The binder covers a broad, largely nonpolar surface on a GyrI-like domain-containing protein from Paludibaculum. Two helical stretches of the target and the strands and loops beside them supply tyrosines, prolines, leucines and methionines, interspersed with a few acidic side chains.

Target sequence: MPEPTLLTLAPQPALVIRATTAPDQIAAVLHRCLPAVWQCAVARGATISGAPFTRYLQFDEQGLMEIEVGMPVLEAVEGQDPVQAVELPGGPCATLVHEGVYERLPATHMALDEWLESKGRQPAGPRWESYVTDPGNTPDPSDWRTLLAQPLVPE

Starting design, an 88-residue minibinder: SPWDSFAKFHSFLFASALFVYYLFIKEARRRFPGDELVEEMLALWEEIVEELANGEFEAVTDEMVERLREFYREIAARNGISDVRFRF

The predicted pose of the binder on its target:
């Protein structure tokens, strides 16, 4: 497994749908929401500039997870309800590439947290994961890549 | 959408649920340090993730996963009125 990278990100325009989900419904939420984000991007003439992502915001008072599901765009465009224009934060960030099957992705998230703790670095906001490879056209699971991004408090 | 095929995989469904449980446990531990039910949920979650990380997928049973859901429902329900309990 590759080691995490510390870097500084530029702010990133994106189109998202904000949703709440139970833990076992998040894949269904992504399946419903990503086509709607795509259609909005096309309608606005936006250029999608990277992989689709899920950003994990917070739990609500019922214990449901608030998320943003979306796609980065080259230049900011307006959303169309329920799609919103947002900006992923720039600044200090840790990234980690998860290689292989999704069943091991939770362990990669935990390893990122352990690594950050070992470096004395603190999270500064919601983490997101970007689905770099499409399993539908990447037949060998060992070639699958998922990028984790964790904004950090400046040193 | 050309980018949504990952969301149709059962392994992604399972992995995404486990990560949300991880986030839930972290928030619950912050709010309720030392709570026995939260620590039991964490212990089960760690066992499941360790087996998956070692490629021991068959060691993760439906009963273990259902027990994890039961922990989630029980902890969320007993504290479900105040947003103070679920921030991170």
């Amino acid at each position: 497994m590759p080691e995490p990278t510390l870097l500084t990100l530029a702010p990133q325009p994106a189109l998202v749908i904000r949703a709440t989900t139970a833990p076992d419904q998040i894949a269904a939420v992504l399946h419903r929401c990503l086509p709607a984000v795509w259609q909005c991007a096309v309608a606005r003439g936006a250029t999608i500039s990277g992989a689709p992502f899920t950003r994990y915001l917070q739990f609500d008072e019922q214990g449901l997870m608030e998320i943003e599901v979306g796609m980065p765009v080259l230049e900011a465009v307006e959303g169309q309800d329920p799609v919103q224009a947002v900006e992923l934060p720039g600044g200090p960030c840790a990234t980690l590439v998860h290689e292989g099957v999704y069943e091991r992705l939770p362990a990669t998230h935990m390893a990122l947290d352990e690594w950050l703790e070992s470096k004395g670095r603190q999270p500064a906001g919601p983490r997101w994961e970007s689905y770099v490879t499409d399993p539908g056209n990447t037949p060998d699971p060992s070639d699958w890549r998922t990028l984790l991004a964790q904004p950090l408090v400046p040193e | 959408s050309p980018w949504d095929s990952f969301a149709k995989f059962h392994s992604f469904l399972f992995a995404s649920a486990l990560f949300v449980y991880y986030l839930f446990i972290k928030e619950a531990r912050r709010r309720f340090p030392g709570d026995e039910l939260v620590e039991e949920m964490l212990a089960l979650w760690e066992e499941i993730v360790e087996e998956l990380a070692n490629g021991e997928f068959e060691a993760v049973t439906d009963e273990m996963v259902e027990r994890l859901r039961e922990f989630y429902r029980e902890i969320a329900a007993r504290n479900g009125i105040s947003d103070v309990r679920f921030r991170f």

All structures here are computed, so every effect on binding is a prediction rather than a measurement. The binder's second helix runs along this surface, flanked by its N-terminal segment and parts of its third and fourth helices. Each step mutates the working design, meaning the best binder so far, and is compared with it.

## Step 1: F6L

With F6L the modelled interaction gets stronger, and the mutation enters the working design. In the binder's first helix, Phe6 lies against target Leu30, Leu34, Tyr102, Tyr131 and Pro135. Leucine keeps the tyrosines and proline but gives up both target leucines. Nearby, binder Pro2 picks up target Pro52 and Asp134, while binder Trp3 trades Pro52 for Pro35. A smaller hydrophobic side chain may let the N-terminal segment settle more comfortably.

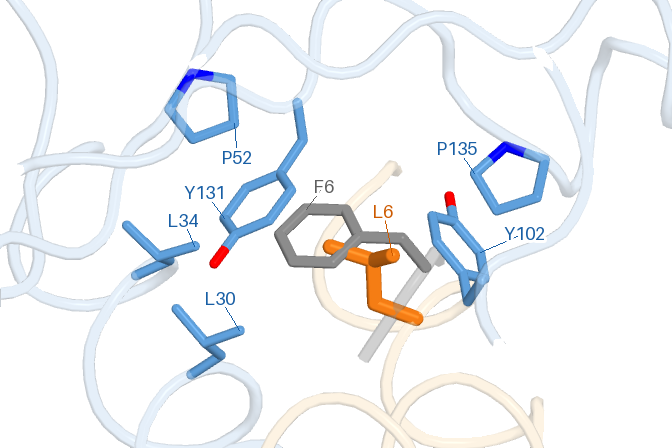
F6L beside target Leu30, Leu34, Tyr102, Tyr131 and Pro135, with the old side chain in gray, the new one in orange and target residues in blue. These views use one predicted model apiece and draw its polar contacts as dashes; the text follows the consensus of the predictions, so the two can differ.

## Step 2: W3Q/F9V/L13I/A17V

W3Q/F9V/L13I/A17V is a poorer predicted binder and is dropped. Binder Trp3 rests on target Leu34, Pro35, Trp38 and Met71, and binder Phe9 on Pro135 and Trp144; neither replacement holds a steady contact. In the second helix, Ile13 fits more closely against target Asp24 and Ala27, and Val17 keeps alanine's partners. Losing the aromatic loop contacts is a plausible cause, though the mutations are not separated.

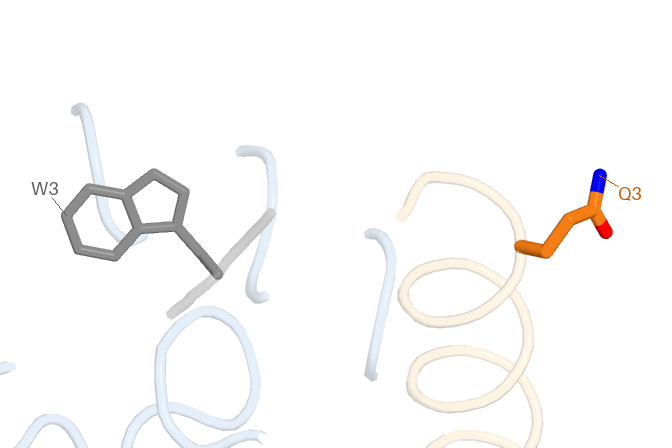
W3Q, with the old binder laid onto the new pose and no target residue near enough to draw.

## Step 3: A7T

A7T leaves predicted binding about the same, so alanine stays. Ala7, in the binder's first helix, touches target His31. Threonine adds a hydrogen bond to that histidine and reaches target Leu30, while the contacts of binder Pro2 and Trp3 shift. The new bond may only repay the cost of taking a hydroxyl out of water.

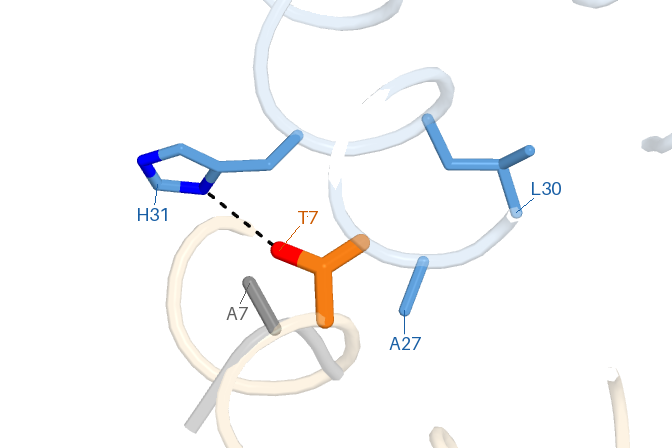
A7T with target Ala27, Leu30 and His31.

## Step 4: Y21D

The modelled interaction gets much weaker with Y21D, which is discarded. Tyr21, in the binder's second helix, lies against target Pro23, whereas aspartate only grazes it. Aromatic rings pair well with proline, and a short carboxylate offers little comparable surface. The charge may also be unwelcome so close to target Asp24.

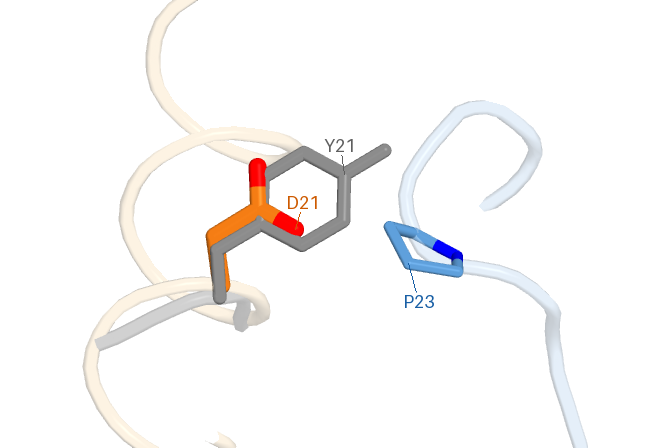
Y21D with target Pro23.

## Step 5: V49I/R85Y/R87F/F88M

V49I/R85Y/R87F/F88M weakens the modelled interaction and is not kept. In the binder's third helix, Ile49 covers target Pro106 and Ala107 just as valine does. In the tail, Phe88 leans on target Phe59 and Arg85 brushes Glu61, but none of the new tail residues finds a lasting partner. The lost ring-to-ring contact may contribute, although no single mutation can be blamed.

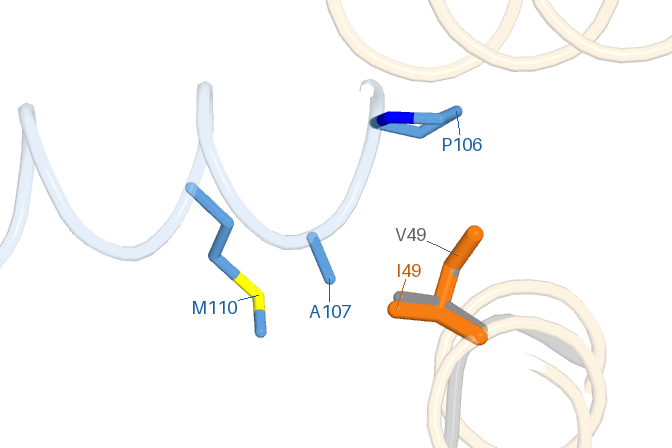
V49I with target Pro106, Ala107 and Met110.

## Step 6: L13M

Predicted binding is essentially unchanged by L13M, and the working design keeps leucine. At this position in the binder's second helix, both side chains only skim target Asp24 and Ala27. Methionine's extra reach and flexibility apparently find nothing more to hold.

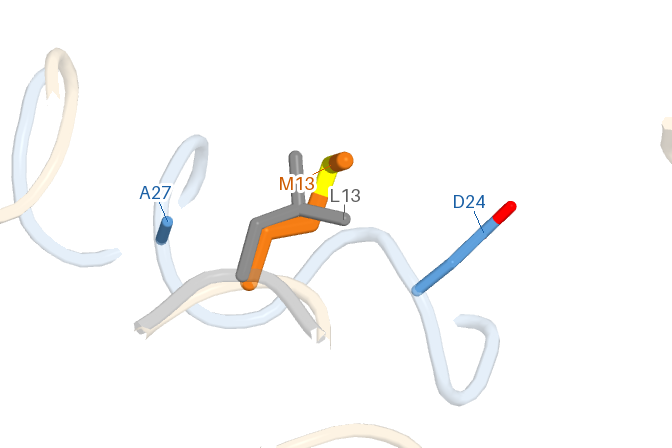
L13M with target Asp24 and Ala27.

## Step 7: F12M/A15V/F19Y/R69M

F12M/A15V/F19Y/R69M gives a far poorer predicted binder and is set aside. In the binder's second helix, Phe12 spans target Ala27, Leu30, Tyr102 and Tyr131, but methionine reaches only the tyrosines. Val15 adds target Glu103 and Leu105 to alanine's contacts, and Tyr19 stays on Tyr56 and His109. In the fourth helix, Met69 still touches target Asp24 but cannot form arginine's salt bridge. The missing ring, the missing charge or crowding by valine could each contribute.

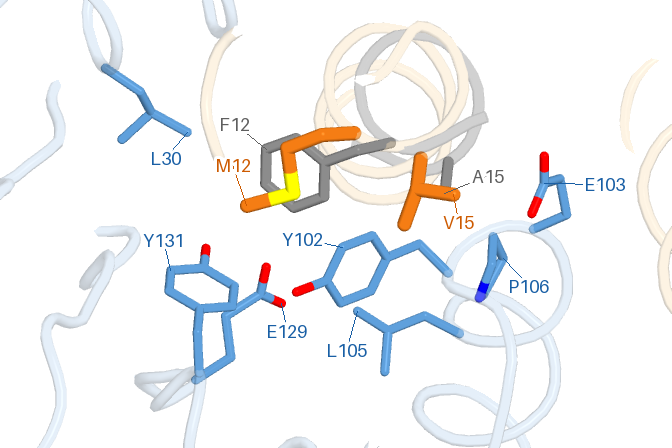
F12M and A15V with target Leu30, Tyr102, Glu103, Leu105, Pro106 and Tyr131.

## Step 8: N79S

N79S makes no real difference to the modelled interaction and is not adopted. Asn79, in the binder's fourth helix, has only a glancing contact with target Glu61, and serine has no persistent one. Exchanging small polar residues at the rim seems to matter little.

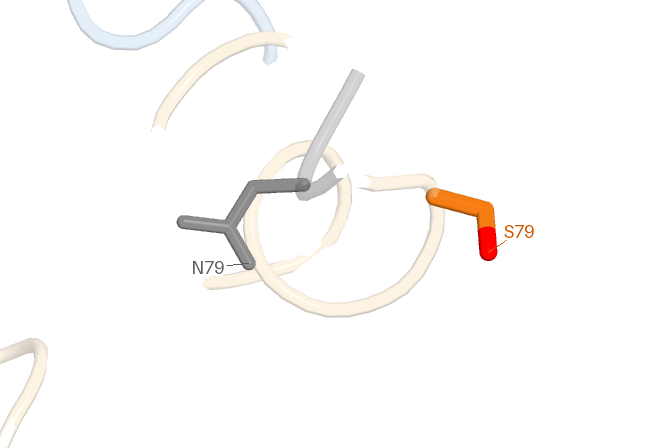
N79S, with the old binder overlaid on the new pose and no target residue within drawing range.

## Step 9: W3F/S11G/Y21D/V84Y

The modelled interaction gets weaker with W3F/S11G/Y21D/V84Y, so the working design stands. Binder Phe3 does not hold tryptophan's place on target Leu34, Pro35, Trp38 and Met71 in this model. Gly11 loosens serine's contact with target Glu103, Asp21 hardly reaches Pro23, and Tyr84 in the tail just brushes Gln62. Since Y21D is harmful alone in step 4, it could account for the decline, leaving the others' effects unclear.

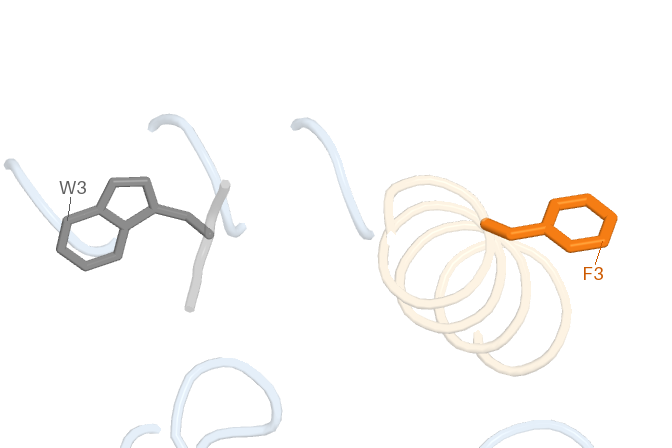
W3F, with the old binder superposed on the new pose and no target residue close enough to show.

## Step 10: F24Q

F24Q makes a poorer predicted binder and is rejected. Phe24, in the binder's second helix, sits against target Phe59. Glutamine still touches that ring, but binder Val20 loses target Ile26. A flexible amide is probably a worse partner for this nonpolar spot than another aromatic ring, even though the contact survives.

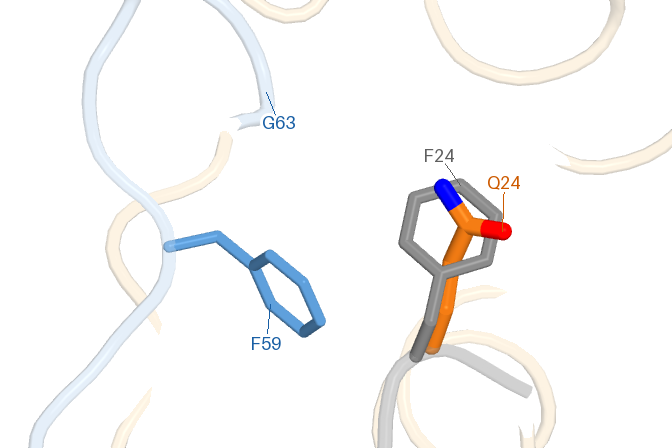
F24Q with target Phe59 and Gly63.

## Step 11: L6Y

After L6Y the modelled interaction is weaker, and leucine is retained. Binder Leu6 nestles against target Tyr102, Tyr131 and Pro135, whereas tyrosine makes no stable contact. Binder Trp3 also leaves target Pro35 and Trp38, and Lys8 moves onto Pro135 and Trp144. Together with step 1, this suggests that the site prefers a compact aliphatic group to a ring, and that tyrosine displaces the segment.

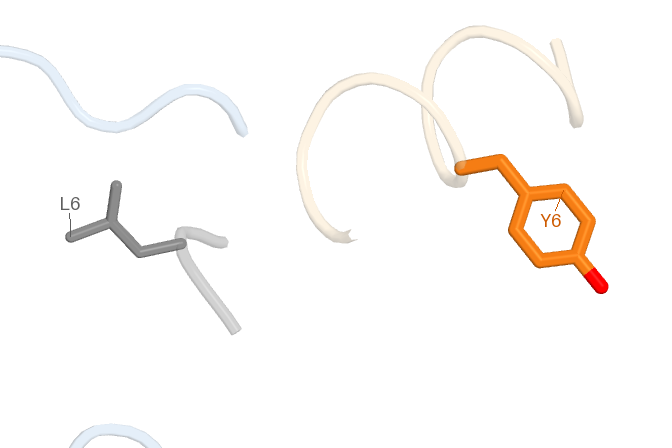
L6Y, with the old binder laid onto the new pose and no target residue near enough to appear.

## Step 12: W3F/K8Q/F9N/S11G

W3F/K8Q/F9N/S11G is a better predicted binder and becomes the working design. Binder Phe3 keeps tryptophan's contacts with target Leu34, Pro35, Trp38 and Met71 and adds Pro52. Gln8 reaches target His31, where lysine has no steady partner. Asn9 touches target Tyr102 in place of phenylalanine's Pro135 and Trp144, while Gly11 largely lets go of Glu103.

Asparagine and glycine readily adopt turn conformations, which may help the link between the binder's first two helices. The credit belongs to the whole set, however: W3F and S11G also appear in step 9, where Phe3 fails to engage.

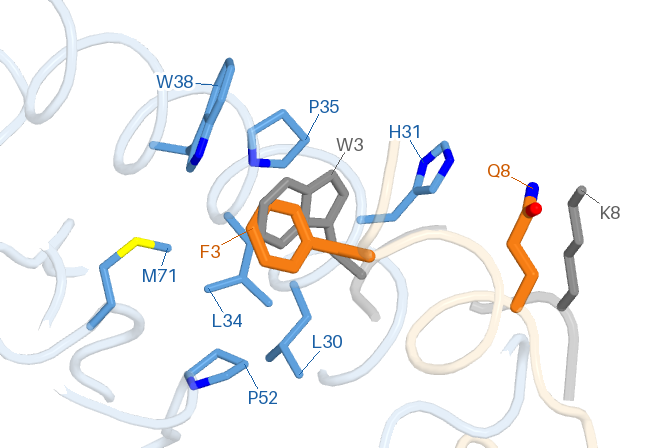
W3F and K8Q with target His31, Leu34, Pro35, Trp38, Pro52 and Met71.

## Step 13: A7D/L18T/F24Y/I81L

A7D/L18T/F24Y/I81L sharply weakens the modelled interaction and is not carried forward. Binder Asp7 hydrogen-bonds to target His31 and trades Leu30 for Ala27, while the bond from binder Asp4 to His31 disappears. Thr18 remains on target Pro106, Tyr24 adds Gly63 to its Phe59 contact, and Leu81, like isoleucine, stays clear of the target. The contacts hardly explain so large a drop, though placing polar groups against nonpolar surface may be costly.

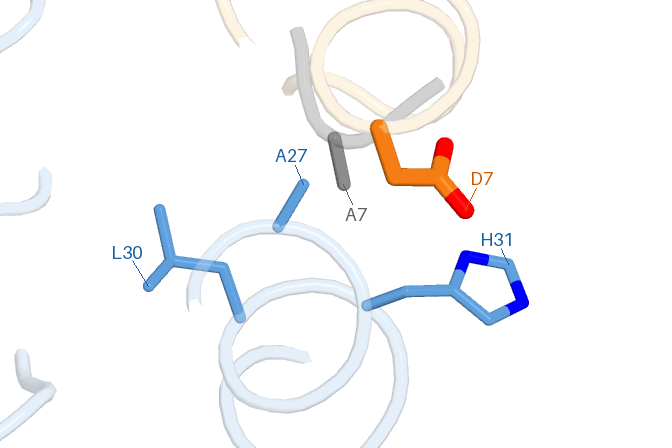
A7D with target Ala27, Leu30 and His31.

## Step 14: Y21D

On the updated working design, Y21D yields a much poorer predicted binder, and tyrosine stays. Binder Tyr21 covers target Pro23, but aspartate has no lasting contact at all. Farther away, binder Phe3 loses target Trp38. The same result in two backgrounds suggests that the tyrosine matters more than its small footprint implies, perhaps also because aspartate is a poor helix former.

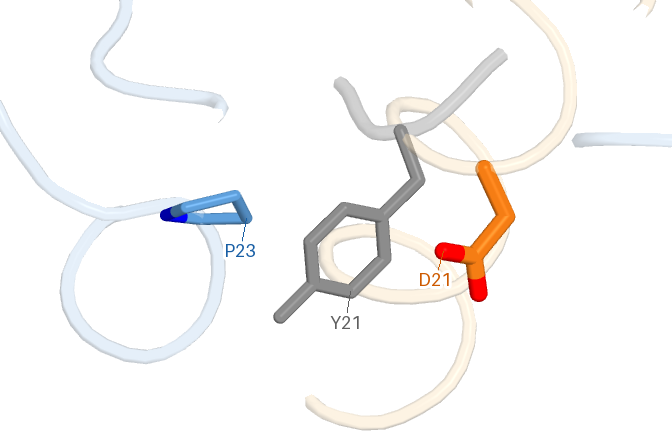
Y21D beside target Pro23.

## Step 15: G11N/F12I/Y21I/A53R

With G11N/F12I/Y21I/A53R the modelled interaction gets far weaker, and the set is dropped. Binder Asn11 gains a hydrogen bond to target Glu103. Arg53, in the third helix, keeps alanine's backbone hydrogen bond with target Arg104 and adds Ala107, while Ile21 still touches Pro23. Ile12, like methionine earlier, holds target Tyr102 and Tyr131 but loses Ala27 and Leu30. That gap is a possible cause, though not an isolated one.

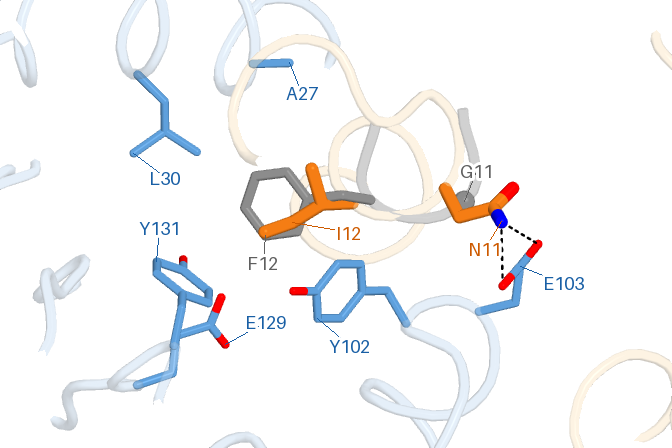
F12I and G11N with target Ala27, Leu30, Tyr102, Glu103 and Tyr131.

## Step 16: F12A

F12A is a far poorer predicted binder, so phenylalanine remains. Of binder Phe12's partners, target Ala27, Leu30, Tyr102 and Tyr131, alanine retains only Tyr102. This single mutation shows that the model depends heavily on the side chain, probably because its ring fills the space between the target's helix and tyrosines. The results with methionine and isoleucine fit that reading.

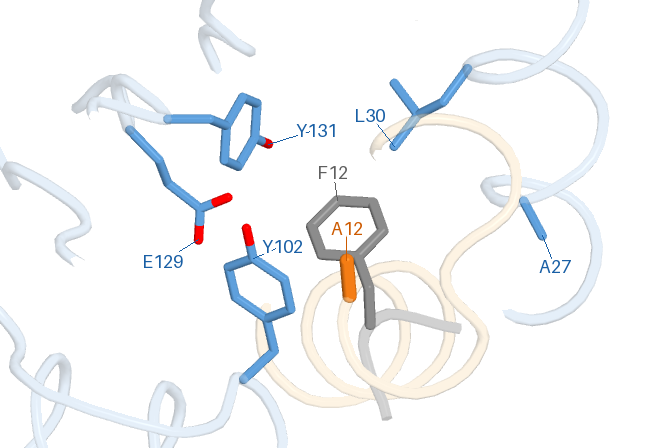
F12A with target Ala27, Leu30, Tyr102 and Tyr131.

## Step 17: I81F

The modelled interaction holds roughly level with I81F, which is not taken up. Ile81, in the loop after the binder's fourth helix, makes no regular contact with the target. Phenylalanine reaches target Gly63, but a glycine at the rim probably offers too little surface to reward the ring.

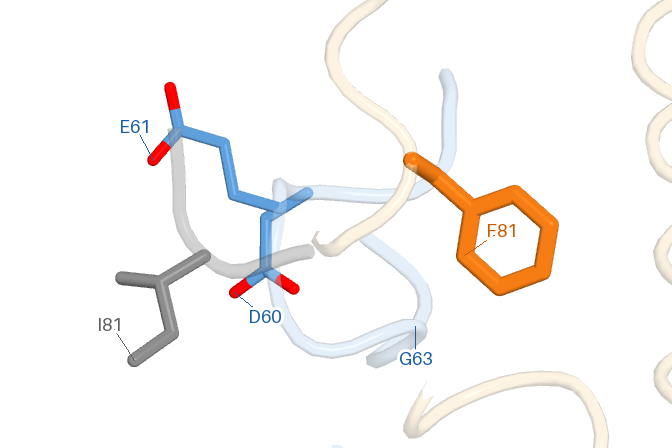
I81F near target Asp60, Glu61 and Gly63, with the old binder laid onto the new pose.

## Step 18: F19Y/Y21E/Y72R/F88Q

F19Y/Y21E/Y72R/F88Q makes the modelled interaction weaker and is not retained. Binder Tyr19 preserves the contacts with target Tyr56 and His109. Glu21 leaves target Pro23, as does Arg72 in the fourth helix, which exchanges tyrosine's hydrogen bond to the Gly63 backbone for bonds to the backbones of Glu61 and Gln62. Gln88 moves from target Phe59 to Pro126. Stripping aromatic cover from Pro23 and Phe59 may outweigh the new bonds, though the individual effects are unresolved.

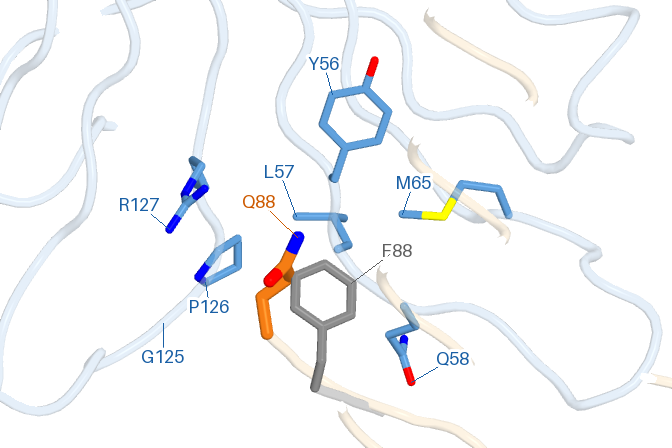
F88Q with target Tyr56, Leu57, Gln58, Met65, Pro126 and Arg127.

## What the predictions favor

The best design comes from step 12 and carries W3F/F6L/K8Q/F9N/S11G relative to the start. It is a better predicted binder than the starting design, with a confidently modelled interface.

Final sequence: SPFDSLAQNHGFLFASALFVYYLFIKEARRRFPGDELVEEMLALWEEIVEELANGEFEAVTDEMVERLREFYREIAARNGISDVRFRF

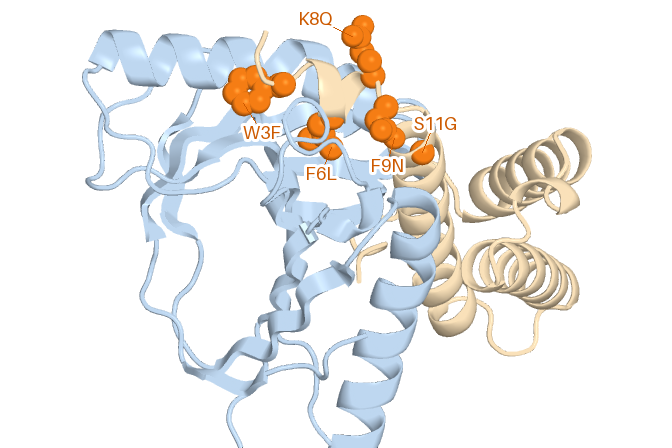
The final complex, with the target in pale blue, the binder in pale orange and the side chains that differ from the start as orange spheres.

The predictions favor aromatic side chains along the binder's second helix. Single mutations support Phe12 between target Ala27, Leu30, Tyr102 and Tyr131, Tyr21 on target Pro23, and Phe24 on target Phe59. In the N-terminal segment, they favor leucine over phenylalanine or tyrosine at position 6. A ring at binder position 3 suits the target patch around Trp38, although phenylalanine's benefit there is seen only together with Gln8, Asn9 and Gly11.

Other contacts persist without being tested individually. Binder Phe19, Val20 and Leu23 cover the area around target Tyr56, and Trp45 and Val49 cover target Met110, Pro106 and Ala107. Binder Tyr22 and Lys26 pair with target Asp113, Arg69 with Asp24, and Tyr72 with the Gly63 backbone.

The models argue against shrinking binder position 12, putting an acid at 21, an amide at 24 or tyrosine at 6. The single swaps at 7, 13, 79 and 81 change little. On this target, an extra hydrogen bond or rim contact appears to be worth less than well-fitted nonpolar packing.